The binder covers a broad surface of the endoribonuclease YbeY from Candidatus Mycoplasma haemohominis, taking in a largely hydrophobic face, the edge of a β-sheet and several acidic side chains. It is a 77-residue minibinder that lays its first helix across that face and pairs its first strand with the sheet edge.

Target sequence: MDNYLERIFLIFLNRFNLINRKLFVEIGIFEADVIRKLNKRYRGKDLETDVLSFPMEPQSGEKLLGAVYFCYSIIENKYEDVLFGFCFLFAHSLLHLIGYEHNEEMFSIQDEIIREVFE

Starting binder: GLSLEEMKELQKLVRELVVEYIEERGESRSRYFRLPSEYDPETHRINIIIPYLGFDPNAEEPEPYDEETFSYPAPPQ

Predicted complex (target, then binder):
Amino acid sequence: MDNYLERIFLIFLNRFNLINRKLFVEIGIFEADVIRKLNKRYRGKDLETDVLSFPMEPQSGEKLLGAVYFCYSIIENKYEDVLFGFCFLFAHSLLHLIGYEHNEEMFSIQDEIIREVFE
Amino acid sequence: GLSLEEMKELQKLVRELVVEYIEERGESRSRYFRLPSEYDPETHRINIIIPYLGFDPNAEEPEPYDEETFSYPAPPQ
């Protein structure tokens, strides 16, 4: 799994011409209880979710793009192919970290990244 | 998005929540790591450094971690 998350990050950086920027992303893969507490604290929702994404402020100047925190048990239950589930959600989350909203462009780019990583 | 200070607060809370989980349940399978990337212009390769960071409830700070570097050819420019 970690090799695929690496590949997705590489494809993402290349797609946006960010390869030379020394950027990084934080990843957490946590139990449902940890995710629930984070979701309540930052989203006001006292429930589990498959992924939480925390972008840095625009123009922060930081090399950290943000943080992406996964709930393993939710992903395991939602996806027959757990590896695909993590890859799908990670590509989605990376686009959120750089400011994409849910629209056709975002979903199209997400699809491109997923196709390339599984080629 | 989060300010730098808010991100530091998030990261601190995450550590505290995992430690709390371990104290209550006796163990955790949580994983926390970074995906850095680095382009080497001398070799035209991309190095991805994956710090594997385990949570050890007895550690004073995040554990020193073994870094693995994966090297890939950079795409043509």
């Amino acid at each position: 799994m970690d090799n695929y998350l690496e590949r997705i990050f590489l494809i993402f950086l290349n797609r946006f011409n960010l390869i030379n920027r020394k950027l990084f992303v934080e990843i957490g893969i946590f139990e449902a209880d940890v995710i629930r507490k984070l979701n309540k604290r930052y989203r006001g929702k006292d429930l589990e979710t498959d992924v939480l994404s925390f972008p840095m402020e625009p123009q922060s100047g930081e090399k950290l793009l943000g943080a992406v925190y996964f709930c393993y048990s939710i992903i395991e239950n939602k996806y027959e192919d757990v590896l695909f589930g993590f890859c799908f959600l990670f590509a989605h989350s990376l686009l959120h970290l750089i400011g994409y909203e849910h629209n056709e462009e975002m979903f199209s780019i997400q699809d491109e990244i997923i196709r390339e990583v599984f080629e | 998005g989060l300010s730098l200070e808010e991100m530091k607060e998030l990261q601190k809370l995450v550590r505290e929540l995992v430690v709390e989980y371990i104290e209550e349940r006796g163990e955790s399978r949580s994983r926390y790591f970074r995906l850095p990337s680095e382009y080497d212009p001398e070799t035209h390769r991309i190095n991805i450094i994956i710090p594997y960071l385990g949570f050890d409830p007895n550690a004073e700070e995040p554990e020193p971690y073994d870094e693995e570097t994966f090297s890939y050819p950079a795409p043509p420019q």

All structures and outcomes here are computed, with each effect resting on how a prediction rates the interface rather than on measurement. Every trial alters the binder of the running best, initially the starting design, and changes are dropped unless described as kept.

## Trial 1: L2I+S3H

According to the prediction, the L2I+S3H variant binds the target worse than the running best. In the binder's N-terminal loop, I2 retains the backbone hydrogen bonds to target P55 and E57 but loses leucine's contact with target F54. H3 rests against target E57, which serine only grazes, and the pose shifts. Isoleucine's earlier branch may reach F54 less easily, though either change could explain the loss.

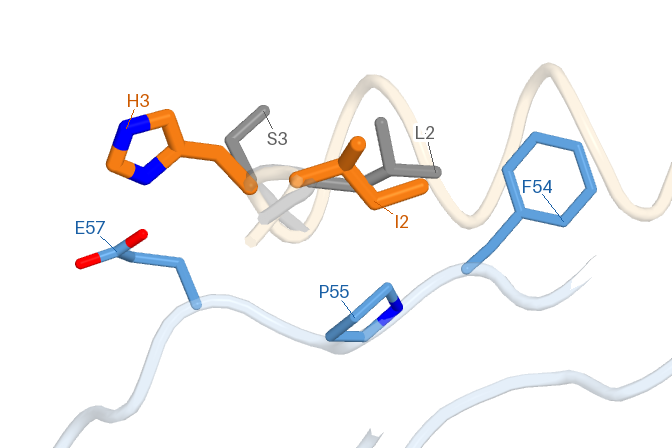
L2I+S3H near target F54, P55 and E57, with old side chains gray, new ones orange and target residues blue. These views use one predicted model apiece and draw its polar contacts as dashes; only those that persist from model to model count as bonds in the text.

## Trial 2: L4Y+S37M

Against the running best, L4Y+S37M likely wins on binding by a wide margin, and both changes are kept. At the start of the helix, tyrosine lies against target E62 as leucine did. On the first strand, S37 has no stable contact, whereas M37 reaches target E6, F9, L10 and L13 and pairs its backbone with target L23. A flexible, nonpolar side chain plausibly suits this greasy patch, although its contribution is not isolated.

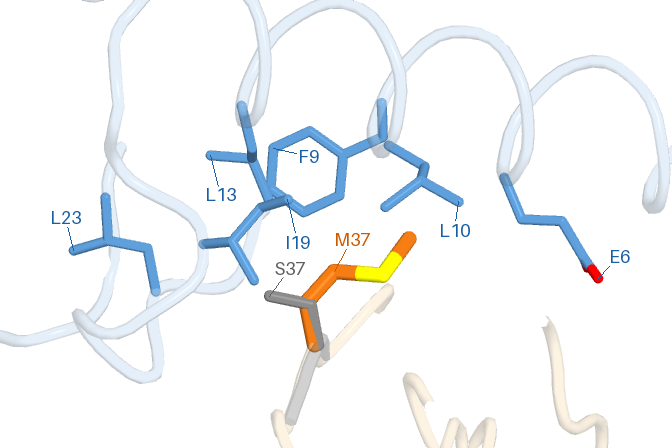
S37M beside target E6, F9, L10, L13, I19 and L23.

## Trial 3: P36A+F70Y

The predicted outcome for P36A+F70Y is a loss of affinity. Binder position 36 only skims the target's edge strand with either residue. On the binder's third strand, F70 sits against target N3 and E6, but Y70 makes no lasting contact. The added hydroxyl may fit poorly, or removing proline may loosen the first strand as the binder repositions.

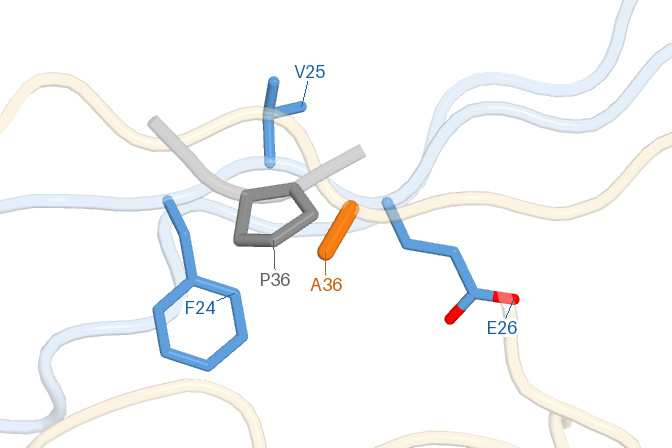
P36A near target F24, V25 and E26, with the old binder overlaid on the new pose.

## Trial 4: Y4P+M37S

For binding to the target, Y4P+M37S is predicted to be very harmful. Binder P4 touches target M56 and Q59 instead of E62, while S37 gives up methionine's packing and the backbone pairing with target L23. The pose moves, suggesting that this design depends on methionine as an anchor, though proline may also contribute.

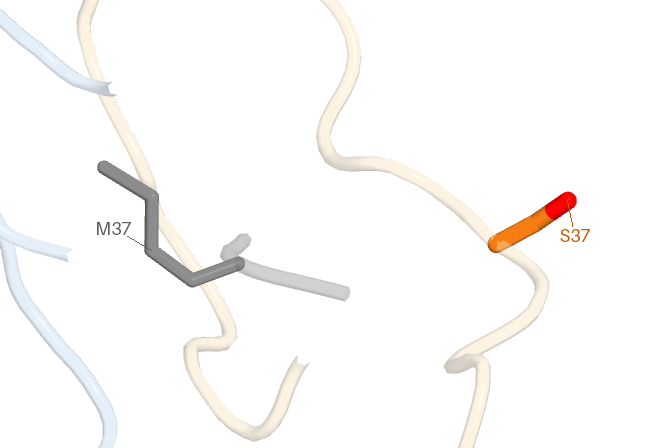
M37S, with the old binder overlaid on the new pose and no target residue close enough to draw.

## Trial 5: S30N+R34L

The S30N+R34L variant is modelled to bind far worse than the running best. In the loop before the first strand, N30 loses serine's contact with target F30 and its hydrogen bond to target E31. On the strand, R34 lies across target F24 and E26, forming a salt bridge with the latter. Leucine touches target E26 and F30 but cannot pair with a charge. Both polar losses may contribute, and the pose shifts.

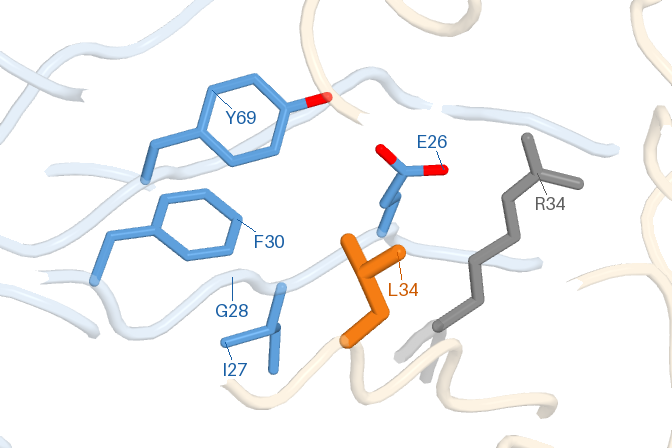
R34L near target E26, F30 and Y69, with the old binder overlaid on the new pose.

## Trial 6: M37S+F70Y

Compared with the running best, M37S+F70Y likely loses heavily on binding. Binder S37 again leaves the patch around target F9 and L13, and Y70 again lacks phenylalanine's contacts with target N3 and E6. The binder settles differently. Each change has already appeared in a losing pair, so the blame cannot be divided.

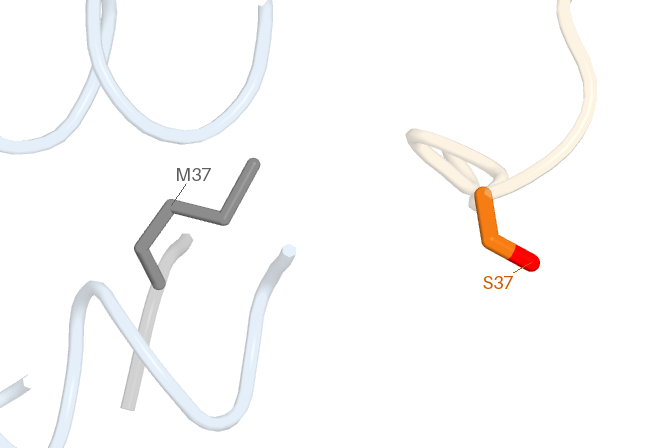
M37S in an overlay of the old binder on the new pose, with no target residue near enough to show.

## Trial 7: Q11L+Y39W

For Q11L+Y39W, the predicted outcome is a large loss of affinity. In the binder helix, leucine still touches target E26 but cannot make glutamine's hydrogen bond. On the first strand, W39 extends tyrosine's contact with target I19 to L10 and L13, and adds hydrogen bonds to the backbone of target I19 and L23. However, the pose shifts and binder L17 leaves target K37 and L38, so the local gain may come at the helix's expense.

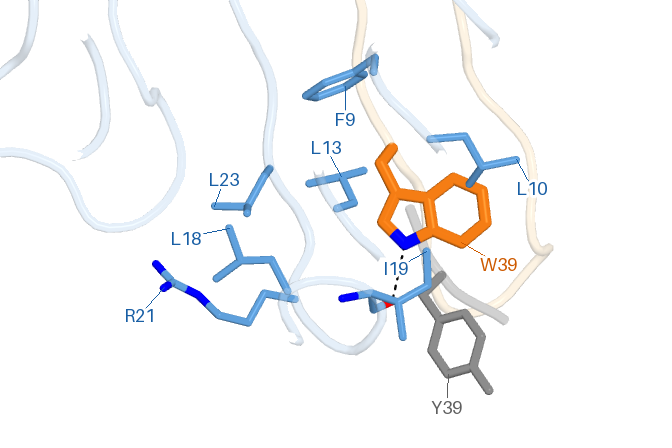
Y39W among target L10, L13, I19 and L23, with the old binder overlaid on the new pose.

## Trial 8: R29W+R34F

R29W+R34F is expected to be very damaging to binding. Binder loop residue 29 loses its backbone hydrogen bond to target E31, and the tryptophan finds no steady partner. F34 touches target E26 and F30 without arginine's salt bridge, and the pose changes. Aromatic bulk seems a poor substitute for polar bonds along this acidic stretch.

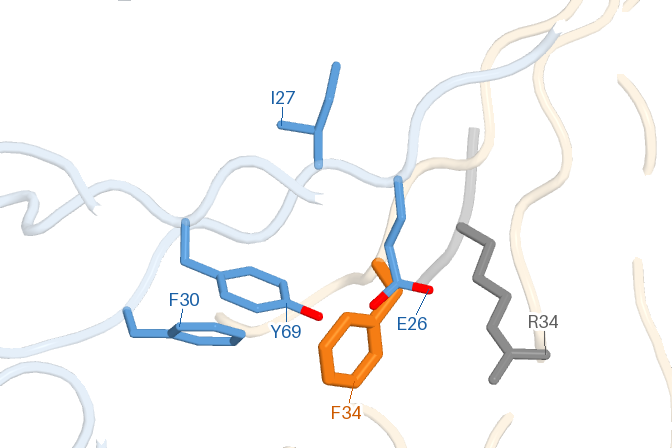
R34F near target E26, I27, F30 and Y69, with the old binder overlaid on the new pose.

## Trial 9: Q11R+M37K

According to the prediction, the Q11R+M37K variant binds far worse than the running best. Binder R11 replaces the hydrogen bond to target E26 with a salt bridge and reaches target L64. Binder K37 holds none of methionine's contacts, and the pose shifts. Lysine's charge is probably unwelcome on that largely nonpolar patch, but arginine is not cleared either.

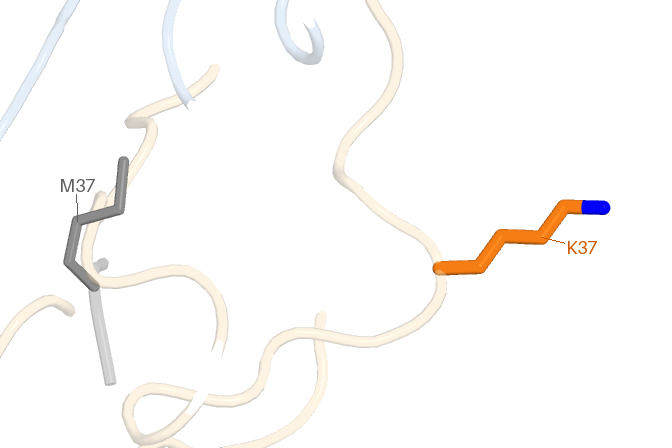
M37K, with the old binder overlaid on the new pose and no target residue within drawing distance.

## Trial 10: L17Y+R34I

Against the running best, L17Y+R34I likely loses on binding. In the binder helix, tyrosine meets the same target residues as leucine: V34, K37 and L38. Binder I34 touches target E26 and F30 but forfeits the salt bridge, a recurring suspect. The pose also shifts and binder L13 leaves target L38, so the bulkier tyrosine may share responsibility.

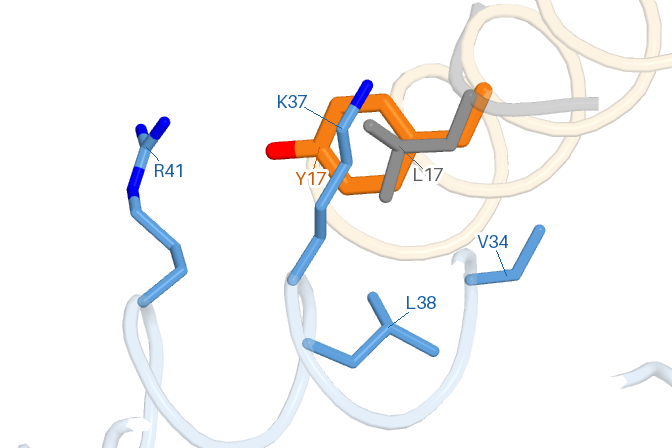
L17Y against target V34, K37, L38 and R41.

## Trial 11: Y4P+P51K

The predicted outcome for Y4P+P51K is a gain of affinity, and both changes are kept. Binder P4 retains contact with target E62 and adds M56; proline is often comfortable at a helix's start. Position 51, on the second strand, has no stable target contact with either residue. Binder M37 gains target I19 but leaves F9 and L10. The contacts do not clearly explain the gain.

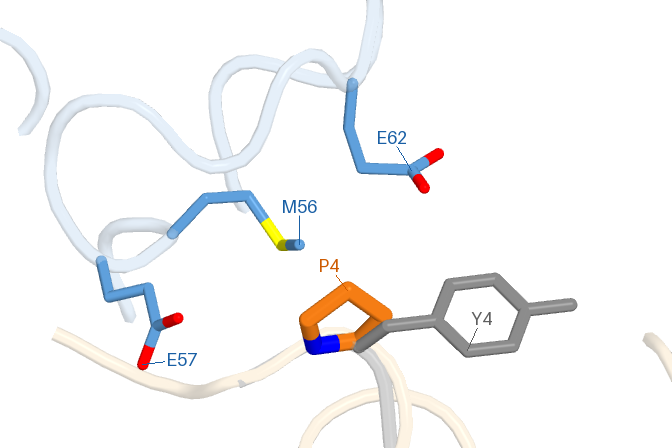
Y4P beside target M56, E57 and E62.

## Trial 12: L17M+L35A

For binding to the target, L17M+L35A is computed to be very harmful. Binder M17 keeps leucine's partners, target V34, K37 and L38. On the first strand, L35 nestles among target E6, F9, V25 and I27, while alanine retains only F9 and the backbone pairing with V25. An underfilled hydrophobic pocket is the likelier cause.

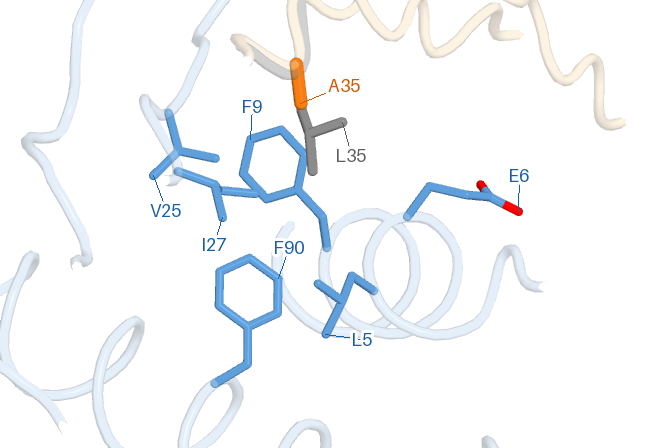
L35A among target L5, E6, F9, V25, I27 and F90.

## Trial 13: E9D+Y32F

The E9D+Y32F variant is predicted to bind far worse than the running best. Binder helix position 9 hardly reaches target Y42 with either acid. On the first strand, F32 stays against target F30 but loses tyrosine's hydrogen bond and packing with target E26, and binder R34 loses its salt bridge there too. The hydroxyl may organize this polar cluster, although aspartate could also weaken the helix.

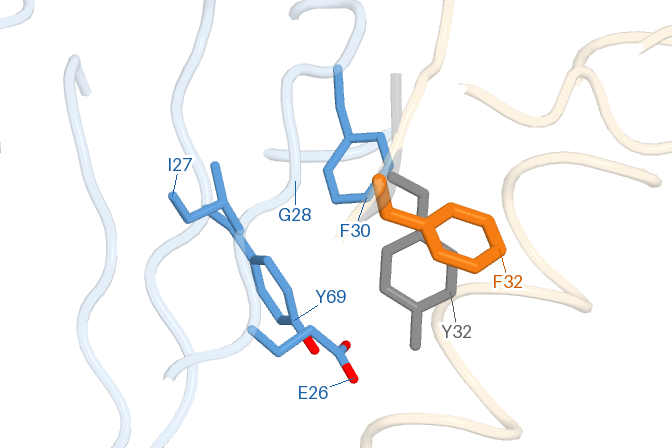
Y32F near target E26, F30 and Y69.

## Trial 14: L2I+L13I

Against the running best, L2I+L13I likely ties on binding. Binder I2 again loses target F54 while keeping its backbone bonds. In the helix, I13 stays on target R41 and trades L38 for Y42. The F54 contact therefore seems dispensable here, unless the second change compensates.

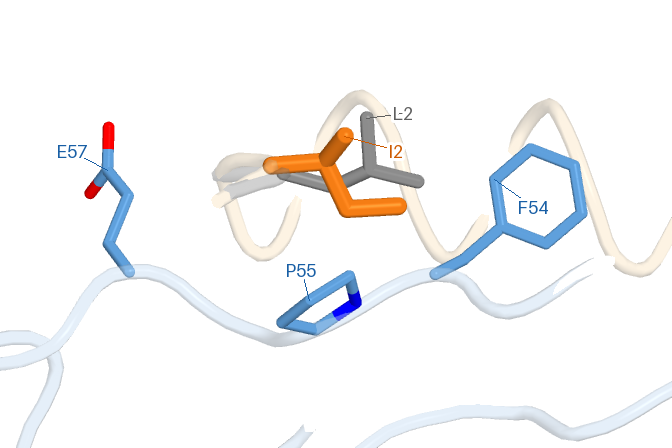
L2I beside target F54, P55 and E57.

## Trial 15: Y21F+P62F

For Y21F+P62F, the prediction is a large loss of affinity. Late in the binder helix, F21 retains target E31 and D33 but loses V34. In a binder loop, P62 brushes target E26, whereas phenylalanine has no steady contact. Binder R34 also loses its salt bridge to E26. Tyrosine may suit the acidic surroundings better, or proline may hold the loop in shape; the direct contacts explain little.

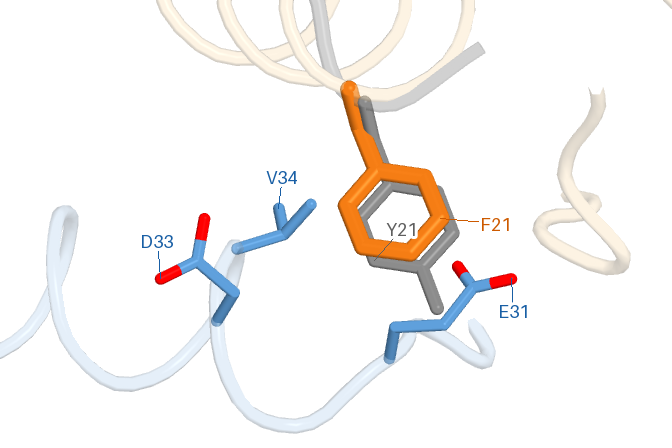
Y21F beside target E31, D33 and V34.

## Trial 16: R34S+Y72S

R34S+Y72S is expected to harm binding severely. Binder S34 still touches target E26 but loses the salt bridge and target F24. On the third strand, S72 gives up tyrosine's packing against target R7 and L10 and merely grazes E6. The pose shifts, and the binder loop at 28–30 loses its contacts with target F30 and E31. Both serines are probably too short for these sites.

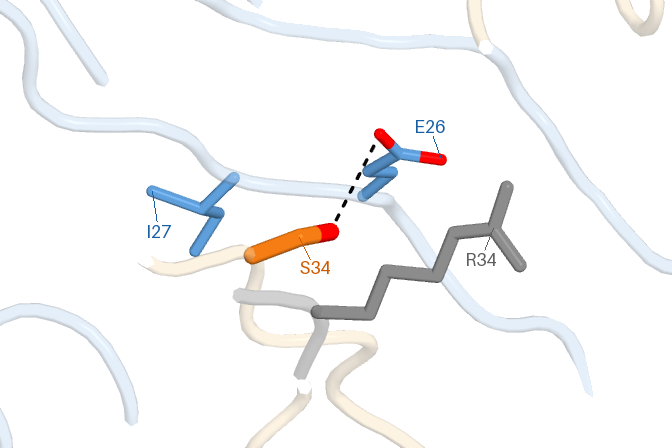
R34S near target E26 and I27, with the old binder overlaid on the new pose.

## Trial 17: P4K+M37S

According to the prediction, the P4K+M37S variant binds better than the running best, and both changes are kept. Binder K4 gives up target M56 but forms a salt bridge with target E62, a plausible source of the gain. Binder S37 trades methionine's packing on target L13 and I19 for hydrogen bonds to the backbone of target L23. In trials 4 and 6, serine made no such bonds and the pose shifted, so its value apparently depends on the rest of the binder.

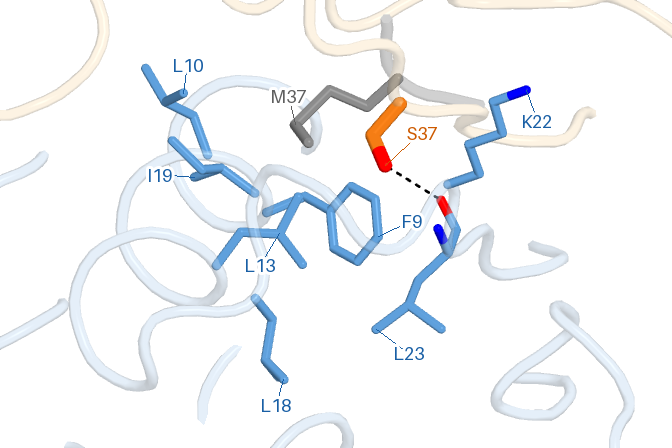
M37S near target L13, I19, K22 and L23.

## Trial 18: M7R+L35Y

Against the running best, M7R+L35Y likely loses on binding. In the binder helix, R7 keeps target M56 and L64 and forms a salt bridge with E62, but loses methionine's contacts with target G66 and A67. Binder K4 no longer packs against E62. Binder Y35 retains leucine's pocket contacts and adds target L5. Arginine may suit its nonpolar site poorly, or tyrosine may crowd the pocket.

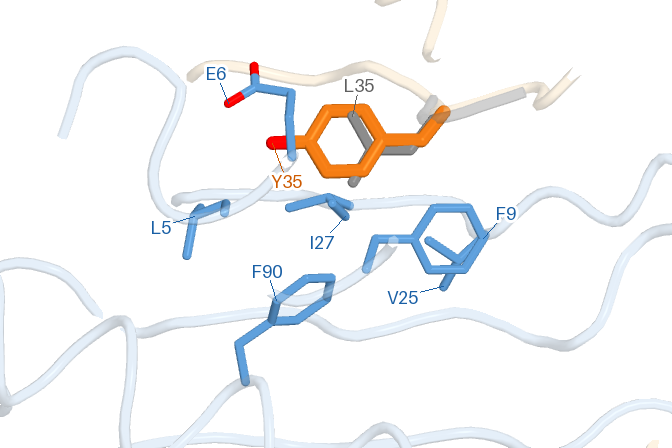
L35Y among target L5, E6, F9, V25, I27 and F90.

## Trial 19: Q11K+L53S

The predicted outcome for Q11K+L53S is a loss of affinity. Binder K11 exchanges glutamine's hydrogen bond to target E26 for a salt bridge, while S53, on the second strand, loses leucine's glancing contact with that residue. Binder E61 now sits near E26, like charge against like, and binder Y32 leaves target F30. These rearrangements may outweigh the new charge pair.

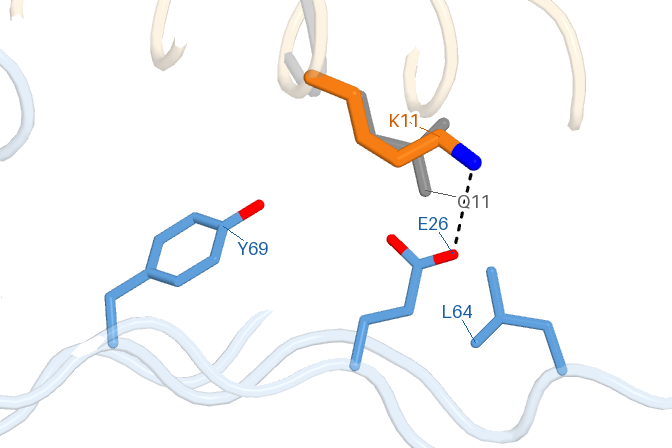
Q11K near target E26, L64 and Y69.

## The final design

The best design overall comes from trial 17. With position 37 back to serine, it differs from the start only by L4K+P51K, yet it is predicted to bind far better, with a confidently modelled interface.

Final binder: GLSKEEMKELQKLVRELVVEYIEERGESRSRYFRLPSEYDPETHRINIIIKYLGFDPNAEEPEPYDEETFSYPAPPQ

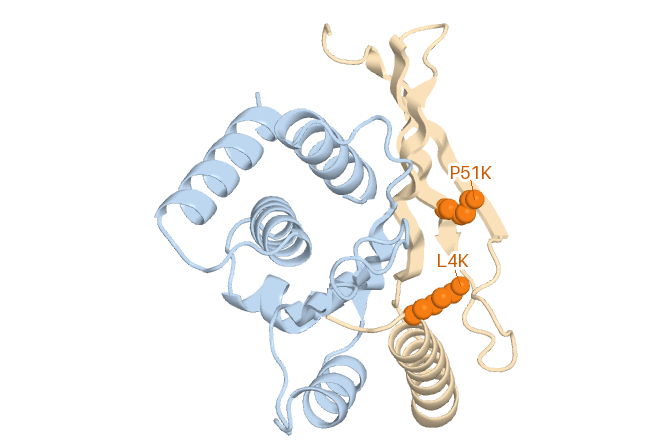
The final complex, with the target pale blue, the binder pale orange and side chains that differ from the start as orange spheres.

## What the predictions favor

Because changes come in pairs, these preferences are inferences. The predictions favor a nonpolar helix face, with binder M7 against target M56, L64, G66 and A67, and binder L10, V14, L17 and V18 covering the surface around target F30, V34, L38, Y42 and Y69. Of these, only positions 7 and 17 are varied. The first strand should keep its backbone pairing with the target's sheet edge and a leucine-sized side chain at 35.

Target E26 appears to want binder Q11, Y32 and R34 together, since every pair that alters any of them lowers predicted affinity. The favored design also has lysine at 4 facing target E62, the loop at 28–30 bonded to target E31, and aromatics at 21, 70 and 72. Binder position 37 can pack as methionine or hydrogen-bond as serine, depending on context, and the role of K51 remains unexplained.

The predictions discourage replacing the polar partners of target E26 and E31 with hydrophobic residues, shrinking binder L35 or Y72, and putting charge at binder 7 or 37. Extra contacts or a new salt bridge are no guarantee of better predicted binding, especially when the pose shifts to accommodate them.